# Reading a minibinder interface on a DUF3168 protein

The target is a DUF3168 domain-containing protein from Planctomycetota, possibly just one domain of it: MLRLEHALYTRWSEDATLVGLIPPQNVWTGCQTPPRLPGACLRCLAEERAWLTAKPEWADRIHIQVTLWSESFDHLRKSLDAVRRVYHGASLDLGDGGRVVRVTYRRMTIEDQEHNVWRGTVEFDALALRPVVTT

The starting design is a helical minibinder of 75 residues: SEKEVYEEVFEMLLSAAEELKEETGIEYSEEELKKIARRIMKLVKQGKEKEAEKELINLGFTSLNAEFVVALAEQ

Structure prediction before any mutation:
């Protein structure tokens, strides 16, 4: 499991408003579509330009996509707003000595409904510093 | 503390400067990098994070370098 996706899930579970909108049992990591509605998928899509710092640490920009599905447009809208609030500006502990220094909101989209199901997406960038790991 | 944040900012800038030298040939002395670090800290303290990023880009640093330096200064 990607450590950043797990840290995002943990942060979701810590926010009472977000939990009330979509409970953690309906939030999955790495999925494209959740098995139940209302539901969410947390995905880390790509890393850009890793470089090795003087400490040393790997410095990466990681693209994050949070996708939500709901049968209520109002519920979807409230959930997207809550996701943006929870993650924008966040610092995250990755649990292995690594950290996200800052999560930055980039964009939000809502897609056409199909069978009264609305889909919305919030995109972020994460600036991560991760320790050098020997294998 | 402000000293600890400065030290992180300066260390990140040293690392970015090594990448800059390798990729473009531009070199900054340690003293120049200390001045840049102090300038970035000042701009961020004033809430001018985007201006701080632009100054780093104008000095030749990549956008990724600039984002990390400024993010550390915001701590």
């Amino acid at each position: 499991m990607l450590r950043l996706e797990h840290a995002l899930y943990t942060r979701w579970s810590e926010d009472a408003t977000l939990v009330g909108l979509i409970p953690p049992q309906n939030v999955w990591t790495g999925c494209q579509t959740p098995p139940r509605l209302p539901g969410a998928c947390l995905r880390c899509l790509a890393e850009e330009r890793a470089w090795l710092t003087a400490k040393p640490e790997w410095a990466d920009r990681i693209h994050i996509q949070v996708t939500l599905w709901s049968e209520s447009f109002d519920h979807l809208r409230k959930s997207l707003d809550a996701v943006r609030r929870v993650y924008h500006g966040a610092s995250l502990d990755l649990g292995d000595g690594g950290r996200v220094v800052r999560v930055t909101y980039r964009r939000m989209t809502i897609e056409d409904q199909e069978h009264n199901v609305w889909r919305g997406t919030v995109e972020f960038d994460a600036l991560a510093l991760r320790p050098v790991v020997t294998t | 503390s402000e000293k600890e944040v400065y030290e992180e900012v300066f260390e990140m800038l040293l690392s970015a400067a090594e990448e800059l030298k390798e990729e473009t040939g531009i070199e900054y002395s340690e003293e120049e990098l200390k001045k840049i670090a102090r300038r970035i800290m000042k701009l961020v303290k004033q809430g001018k994070e985007k201006e701080a990023e632009k100054e780093l880009i104008n000095l030749g640093f990549t956008s990724l370098n600039a984002e990390f330096v400024v993010a550390l200064a915001e701590q």

The site is mostly strand. Hydrophobic target residues, including Trp51, Leu52, Ala59, Val101, Leu127 and Leu129, lie among Arg49, Arg61, Arg99, Arg102 and Arg106, next to a loop running from Thr53 to Lys55. The binder meets this surface with helices 1 and 4.

All structures and binding effects here come from computation, not experiment. Each candidate carries mutations in the binder and is compared with the running best, initially the starting design.

## 1. What does Leu64Met + Glu67Arg do?

Prediction: This candidate is expected to bind much more weakly.

In the starting design, helix 4 rests Leu64 against target Arg49, Trp51 and Arg61, while Glu67 forms a salt bridge with Arg61. The candidate has no reliable pose. Putting a positive charge opposite an arginine is a plausible cause, but methionine's share cannot be separated out.

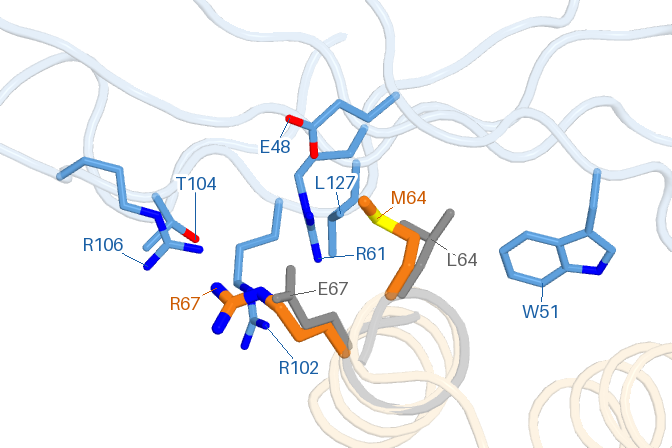
Leu64Met + Glu67Arg overlaid on the earlier pose near target Trp51, Arg61 and Arg106, with old side chains gray, new ones orange and target residues blue. Dashes in these pictures mark polar contacts in a single prediction; a bond that most other predictions lack is treated as absent in the text.

## 2. How does Glu11Arg + Leu64Glu + Phe68Ile fare?

Prediction: Much weaker binding is predicted.

Binder Glu11, on helix 1, only grazes target Lys55. Phe68, on helix 4, covers target Trp51, Ala59, Asp60 and Leu127 through Leu129. Shrinking it while putting a charge in place of Leu64 may undermine the hydrophobic center, though no dependable pose emerges to check this.

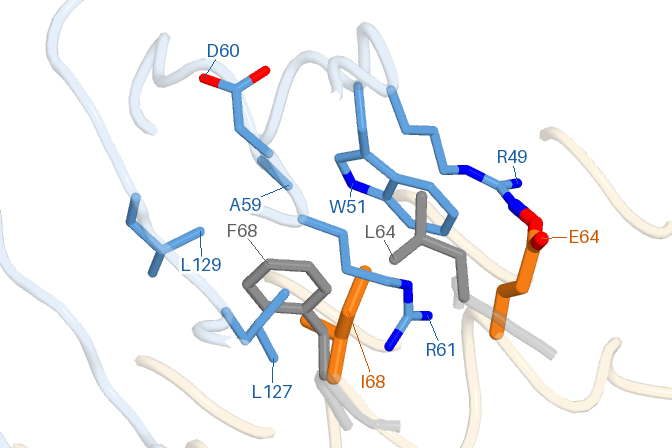
Phe68Ile and Leu64Glu beside target Arg49, Trp51, Ala59, Arg61, Leu127 and Leu129.

## 3. What happens with Glu18Ala?

Prediction: Binding is predicted to stay about the same.

Neither glutamate nor alanine at this helix 1 position keeps a steady contact with the target, so there is apparently little to gain or lose. The running best is unchanged.

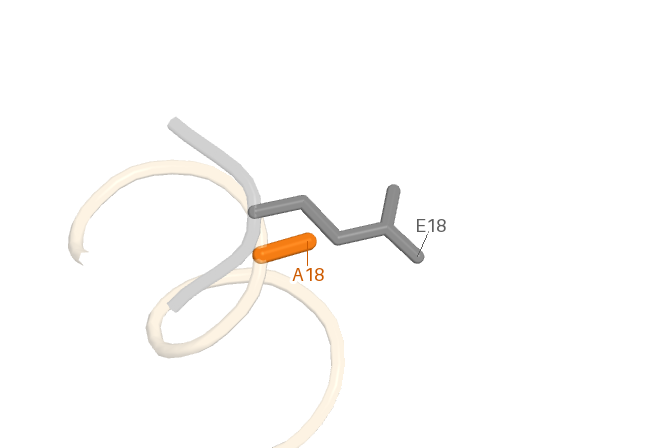
Glu18Ala, with no target residue near enough to draw.

## 4. What is the effect of Met12Leu + Phe68Ile?

Prediction: The pair is predicted to bind more weakly.

Binder Met12 lies against target Trp51, Thr53 and Leu129, sharing part of Phe68's patch. Both replacements remain hydrophobic, yet the pose becomes uncertain. Their shorter, branched shapes may fit less well. Phe68Ile has now appeared in two setbacks, but never alone.

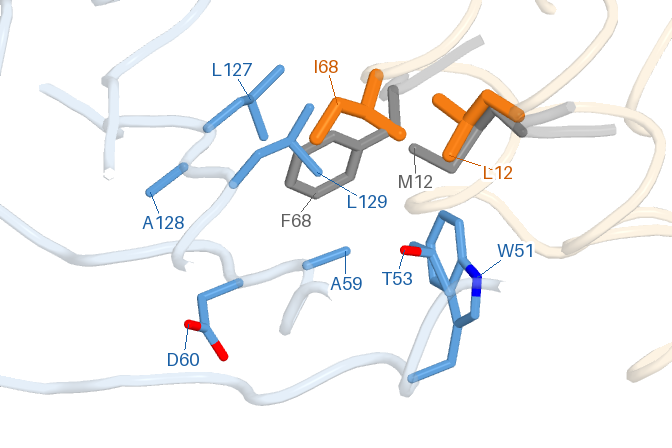
Phe68Ile and Met12Leu near target Trp51, Thr53, Ala59, Leu127 and Leu129.

## 5. Where does Glu8Leu + Leu64Phe + Glu74Asn lead?

Prediction: To weaker modelled binding.

The binder shifts. Its residue 8 trades a salt bridge with target Arg99 for packing on Thr53 and Leu129. Phe64 keeps target Arg61 but leaves Arg49 and Trp51 for Asp125. Asn74 merely brushes target Arg102, whose salt bridge passes from binder Glu74 to Glu49.

Binder Met12 also loses target Leu129, and Ser15 moves from the target loop to Trp51. The new contacts seem not to repay the lost ones.

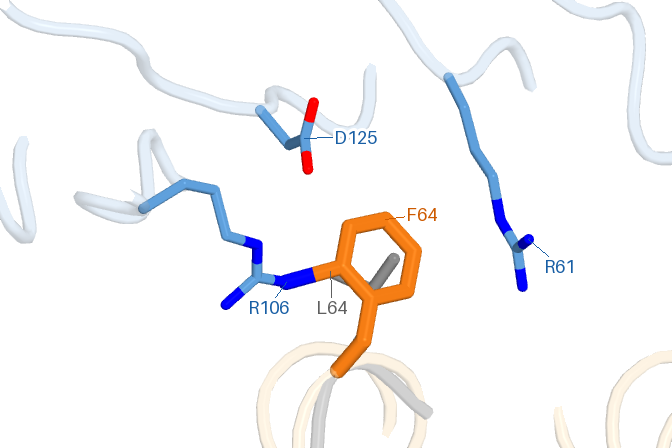
Leu64Phe with target Arg61, Arg106 and Asp125, the old binder superimposed on the new pose.

## 6. Does Glu22Lys change anything?

Prediction: The candidate is expected to bind about as tightly as the running best.

This helix 1 position has no lasting target contact with either charge. Binder Leu64 loses its packing on target Arg49, at no evident cost. The mutation is not kept.

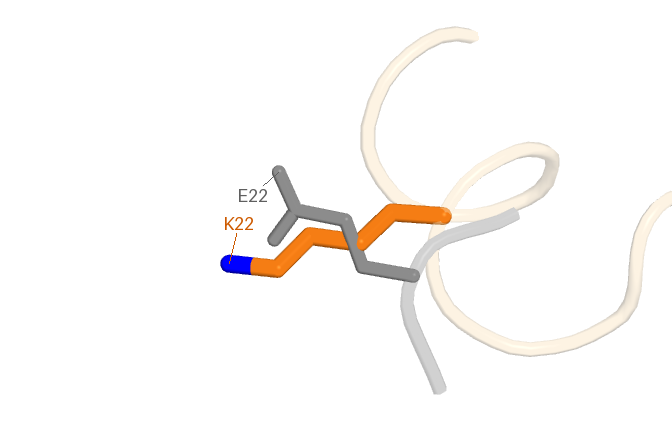
Glu22Lys, with no target residue within drawing range.

## 7. How does the interface respond to Ala71Gln?

Prediction: The binder is predicted to hold on more weakly.

Ala71, on helix 4, sits just within reach of target Val101, Arg102 and Leu127. With glutamine, no pose can be assigned with confidence. Light contact need not mean spare room: a longer, polar side chain may crowd this spot.

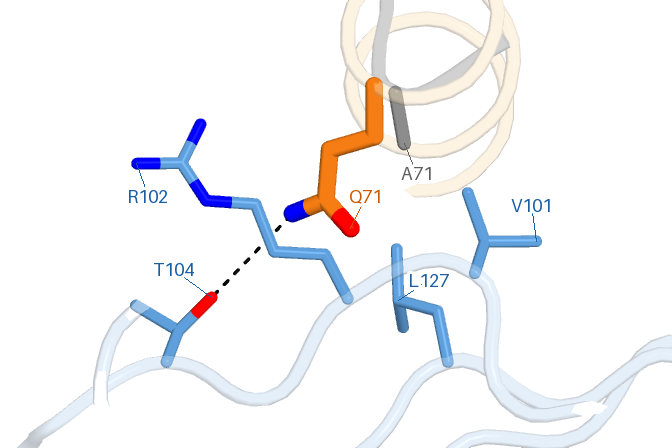
Ala71Gln facing target Val101, Arg102, Thr104 and Leu127.

## 8. What comes of Asn65Leu + Leu72Phe?

Prediction: A large drop in binding strength is predicted.

Both positions are on helix 4, where Asn65 skims target Trp51 and Leu72 sits against target Val101. The candidate lacks a trustworthy pose. Phenylalanine may be too bulky for leucine's place, although this pair cannot show which mutation is responsible.

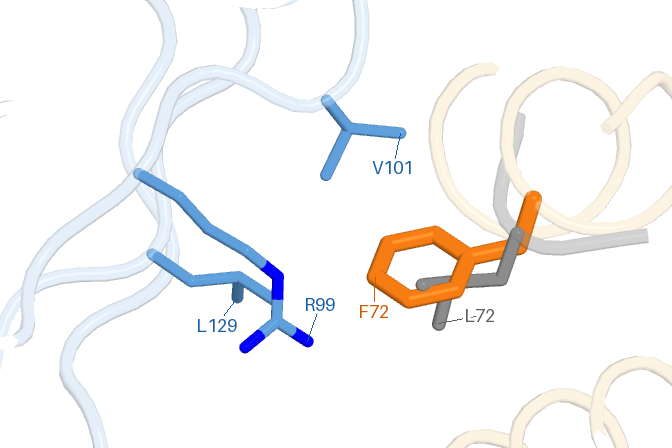
Leu72Phe near target Arg99, Val101 and Leu129.

## 9. What does Glu4Ala + Asn58Asp + Glu74Ala do?

Prediction: This candidate is predicted to bind more tightly, and it becomes the running best.

Binder positions 4 (helix 1) and 58 (helix 3) make no steady target contact before or after. Ala74, on helix 4, gives up the salt bridge with target Arg102, and Glu49 on helix 3 takes it over. Binder Ser15 gains a hydrogen bond to target Trp51.

Glu49 may be the better-placed partner, but the same handover occurs in candidate 5, so it is no guarantee. All three mutations carry forward, with the credit undivided.

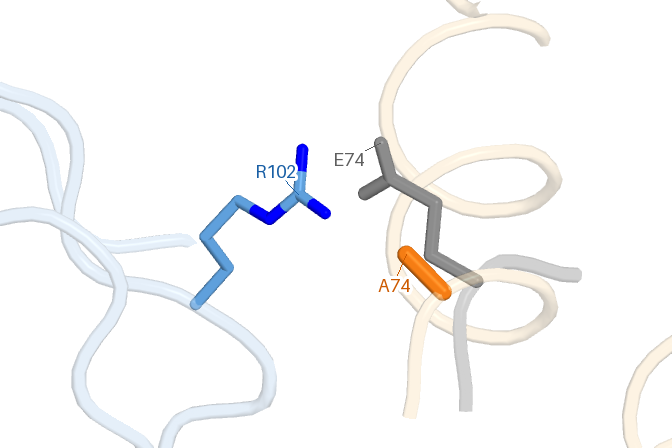
Glu74Ala beside target Arg102.

## 10. What happens with Leu72Asn?

Prediction: The candidate is predicted to bind far more weakly.

Leucine's packing on target Val101 gives way to glancing contacts with Arg99, Val101 and Leu129. Binder Gln75 also loses its hydrogen bond to target Arg99. Asparagine is fairly close to leucine in size but polar, which suggests that the end of helix 4 needs a well-fitted hydrophobic anchor.

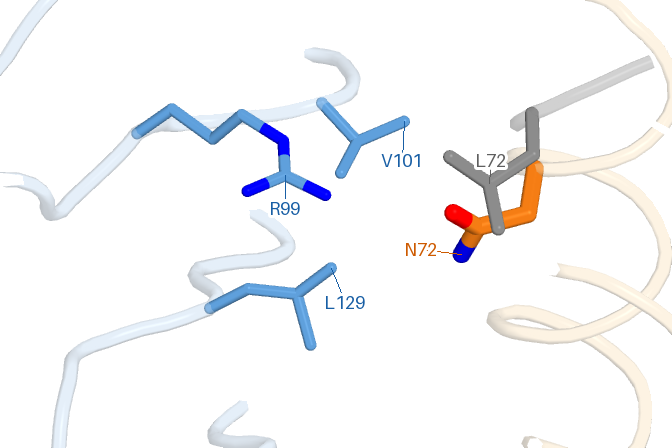
Leu72Asn among target Arg99, Val101 and Leu129.

## 11. Does Glu8Asp make a difference?

Prediction: Computed binding is essentially unchanged.

The shorter acid on helix 1 switches its salt bridge from target Arg99 to Lys55, and binder Ser15 loses its hydrogen bond to target Trp51. One positive partner seems to serve about as well as the other. Glu8 stays.

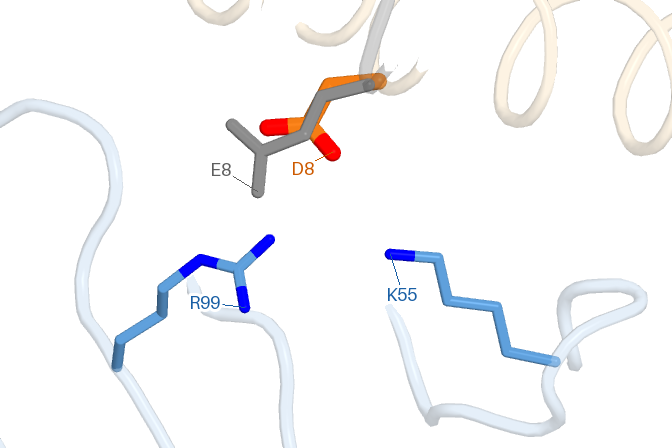
Glu8Asp with target Lys55 and Arg99.

## 12. How does Met12Phe fare?

Prediction: Tighter binding is predicted, making this the new running best.

Methionine packs on target Trp51, Thr53 and Leu129, whereas phenylalanine packs on Ala59. Binder Ser15 and Phe68 both lose contact with target Trp51. A rigid, nonpolar ring may seat helix 1 more favorably, but the contacts alone do not explain the gain.

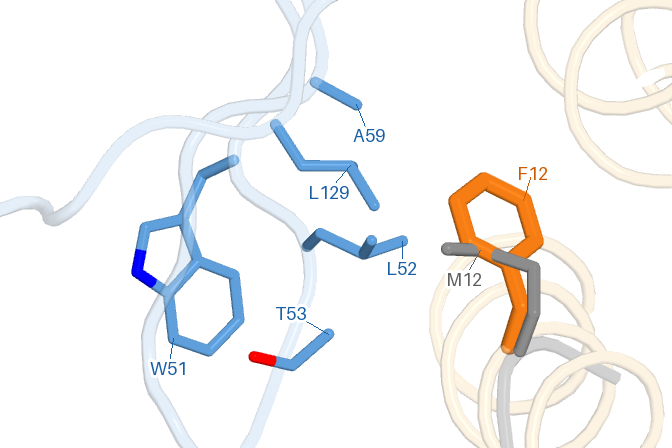
Met12Phe near target Trp51, Leu52, Thr53, Ala59 and Leu129.

## 13. What is the effect of Glu30Lys + Asn65Leu?

Prediction: The pair is predicted to bind much more tightly, and both mutations join the running best.

Position 30, on helix 2, has no steady target contact either way. Neither does Asn65 at this stage, while Leu65 lightly touches target Ala50 and Leu52.

More happens elsewhere. Binder Glu19, on helix 1, now packs on target Leu52 and hydrogen-bonds to Thr53, including its backbone. Binder Phe12 also rests on Leu52. Binder Ser15 loses target Thr53, and Glu67 loses a salt bridge it had been making with target Arg106.

Leucine may help settle the binder around target Leu52, though neither mutation is tested alone. Its tolerance here casts suspicion on Leu72Phe in candidate 8, allowing for the different background.

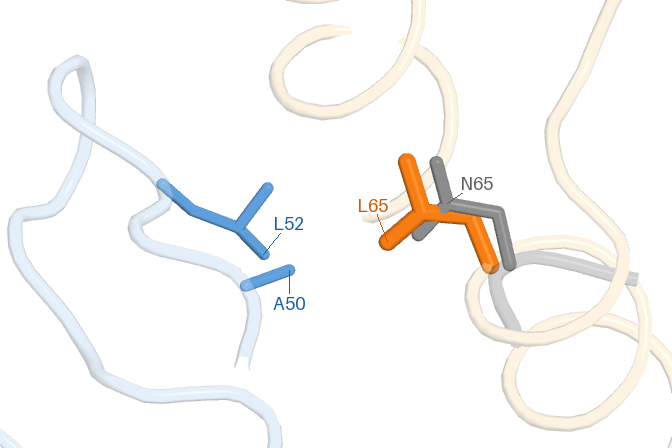
Asn65Leu beside target Ala50 and Leu52.

## 14. Where does Phe12Tyr + Glu49Arg + Ala71Thr lead?

Prediction: Binding is expected to be far weaker.

Binder Tyr12 leaves target Leu52, packs on Trp51, Thr53, Lys55 and Leu129, and hydrogen-bonds to Lys55 and Glu57. Binder Thr71 adds target Val101 and Leu127 to alanine's contact with Arg102, and Ser15 gains contacts from target Trp51 to Ala54.

However, Glu49Arg removes the salt bridge with target Arg102, and binder Glu19 loses its hold on target Leu52 and Thr53. These losses may outweigh all the added contacts.

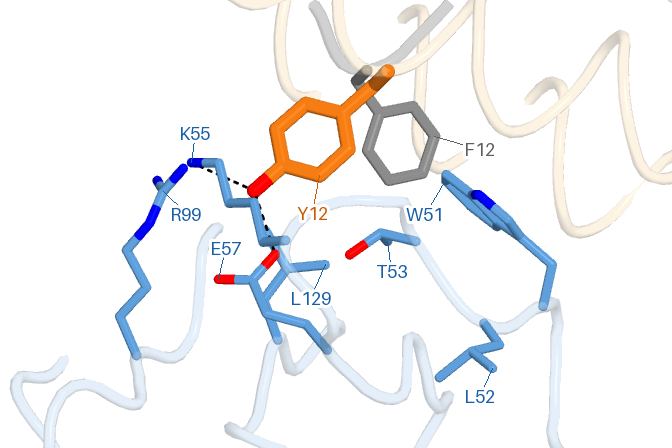
Phe12Tyr among target Trp51, Leu52, Thr53, Lys55, Glu57 and Leu129.

## 15. What comes of Ser15Asp + Leu64Met + Ala71Tyr?

Prediction: This combination is also predicted to bind much more weakly.

In the running best, Ser15 lies against target Leu52 and Lys55, Leu64 against Glu48, Arg49, Ala50 and Arg61, and Ala71 against Arg102. No convincing pose survives the changes. Crowding by tyrosine would fit the glutamine result at position 71, but the other mutations could contribute.

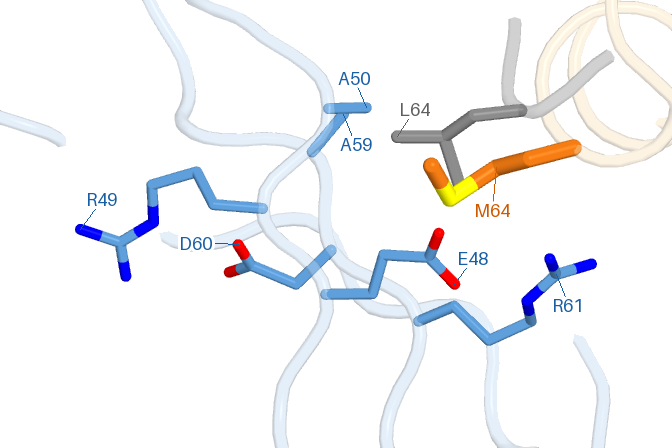
Leu64Met near target Glu48, Arg49, Ala50 and Arg61.

## 16. What does Ser15Glu + Phe68Leu do?

Prediction: Binding is predicted to be about level with the running best, which stays in place.

Binder Glu15 retains target Leu52 and Lys55 and reaches Glu57, bringing like charges together. Leu68 keeps target Ala59, Val101, Leu127 and Leu129, but drops Asp60 and Ala128.

Nearby, binder Leu64 swaps target Ala50 for Ala59, Leu65 packs on Leu52, and Glu67 packs on Leu127. Binder Glu19 loses its hydrogen bonds to target Thr53. Gains and losses may cancel, and an aromatic ring at 68 appears optional in this setting.

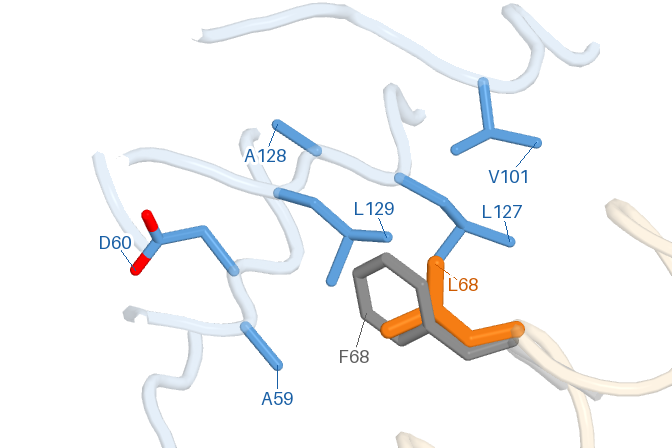
Phe68Leu against target Ala59, Val101, Leu127 and Leu129.

## What this target wants from a binder

The best design overall is candidate 13, predicted to bind much more tightly than the start, with a confidently modelled interface. It carries Glu4Ala + Met12Phe + Glu30Lys + Asn58Asp + Asn65Leu + Glu74Ala.

Its sequence is: SEKAVYEEVFEFLLSAAEELKEETGIEYSKEELKKIARRIMKLVKQGKEKEAEKELIDLGFTSLLAEFVVALAAQ

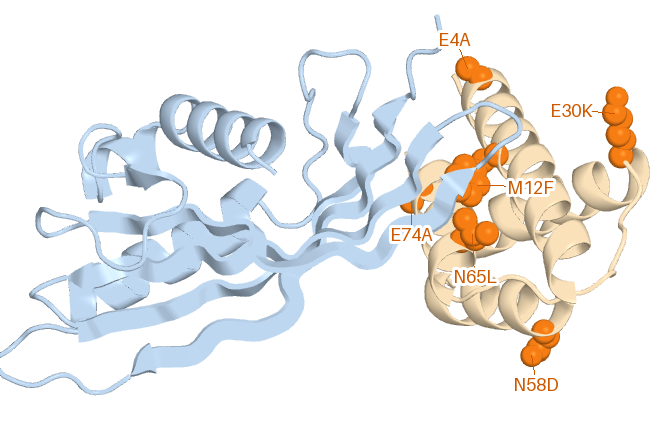
The final complex, with the target pale blue, the binder pale orange and side chains that differ from the start as orange spheres.

The predictions favor a hydrophobic face on helix 4: Leu64 against target residues 48 to 50 and Arg61, Phe68 over Ala59, Val101, Leu127 and Leu129, a small Ala71, and Leu72 on Val101. Leucine can apparently serve at 68, and Leu65 belongs to the most successful pair. On helix 1, they favor Phe12 beside target Leu52, with Glu19 hydrogen-bonding to Thr53.

Around this center, the favored design answers the target's arginines with acids: binder Glu8 with Arg99, Glu49 with Arg102, and Glu67 with Arg61. Binder Gln75 adds a hydrogen bond to Arg99. Aspartate is tolerated at 8, and positions 18 and 22 seem permissive.

The predictions argue most directly against a polar residue at 72 and a longer one at 71. Replacing Leu64, putting isoleucine at 68, or placing arginine at 49 or 67 also looks risky, though these changes appear only in combination with others.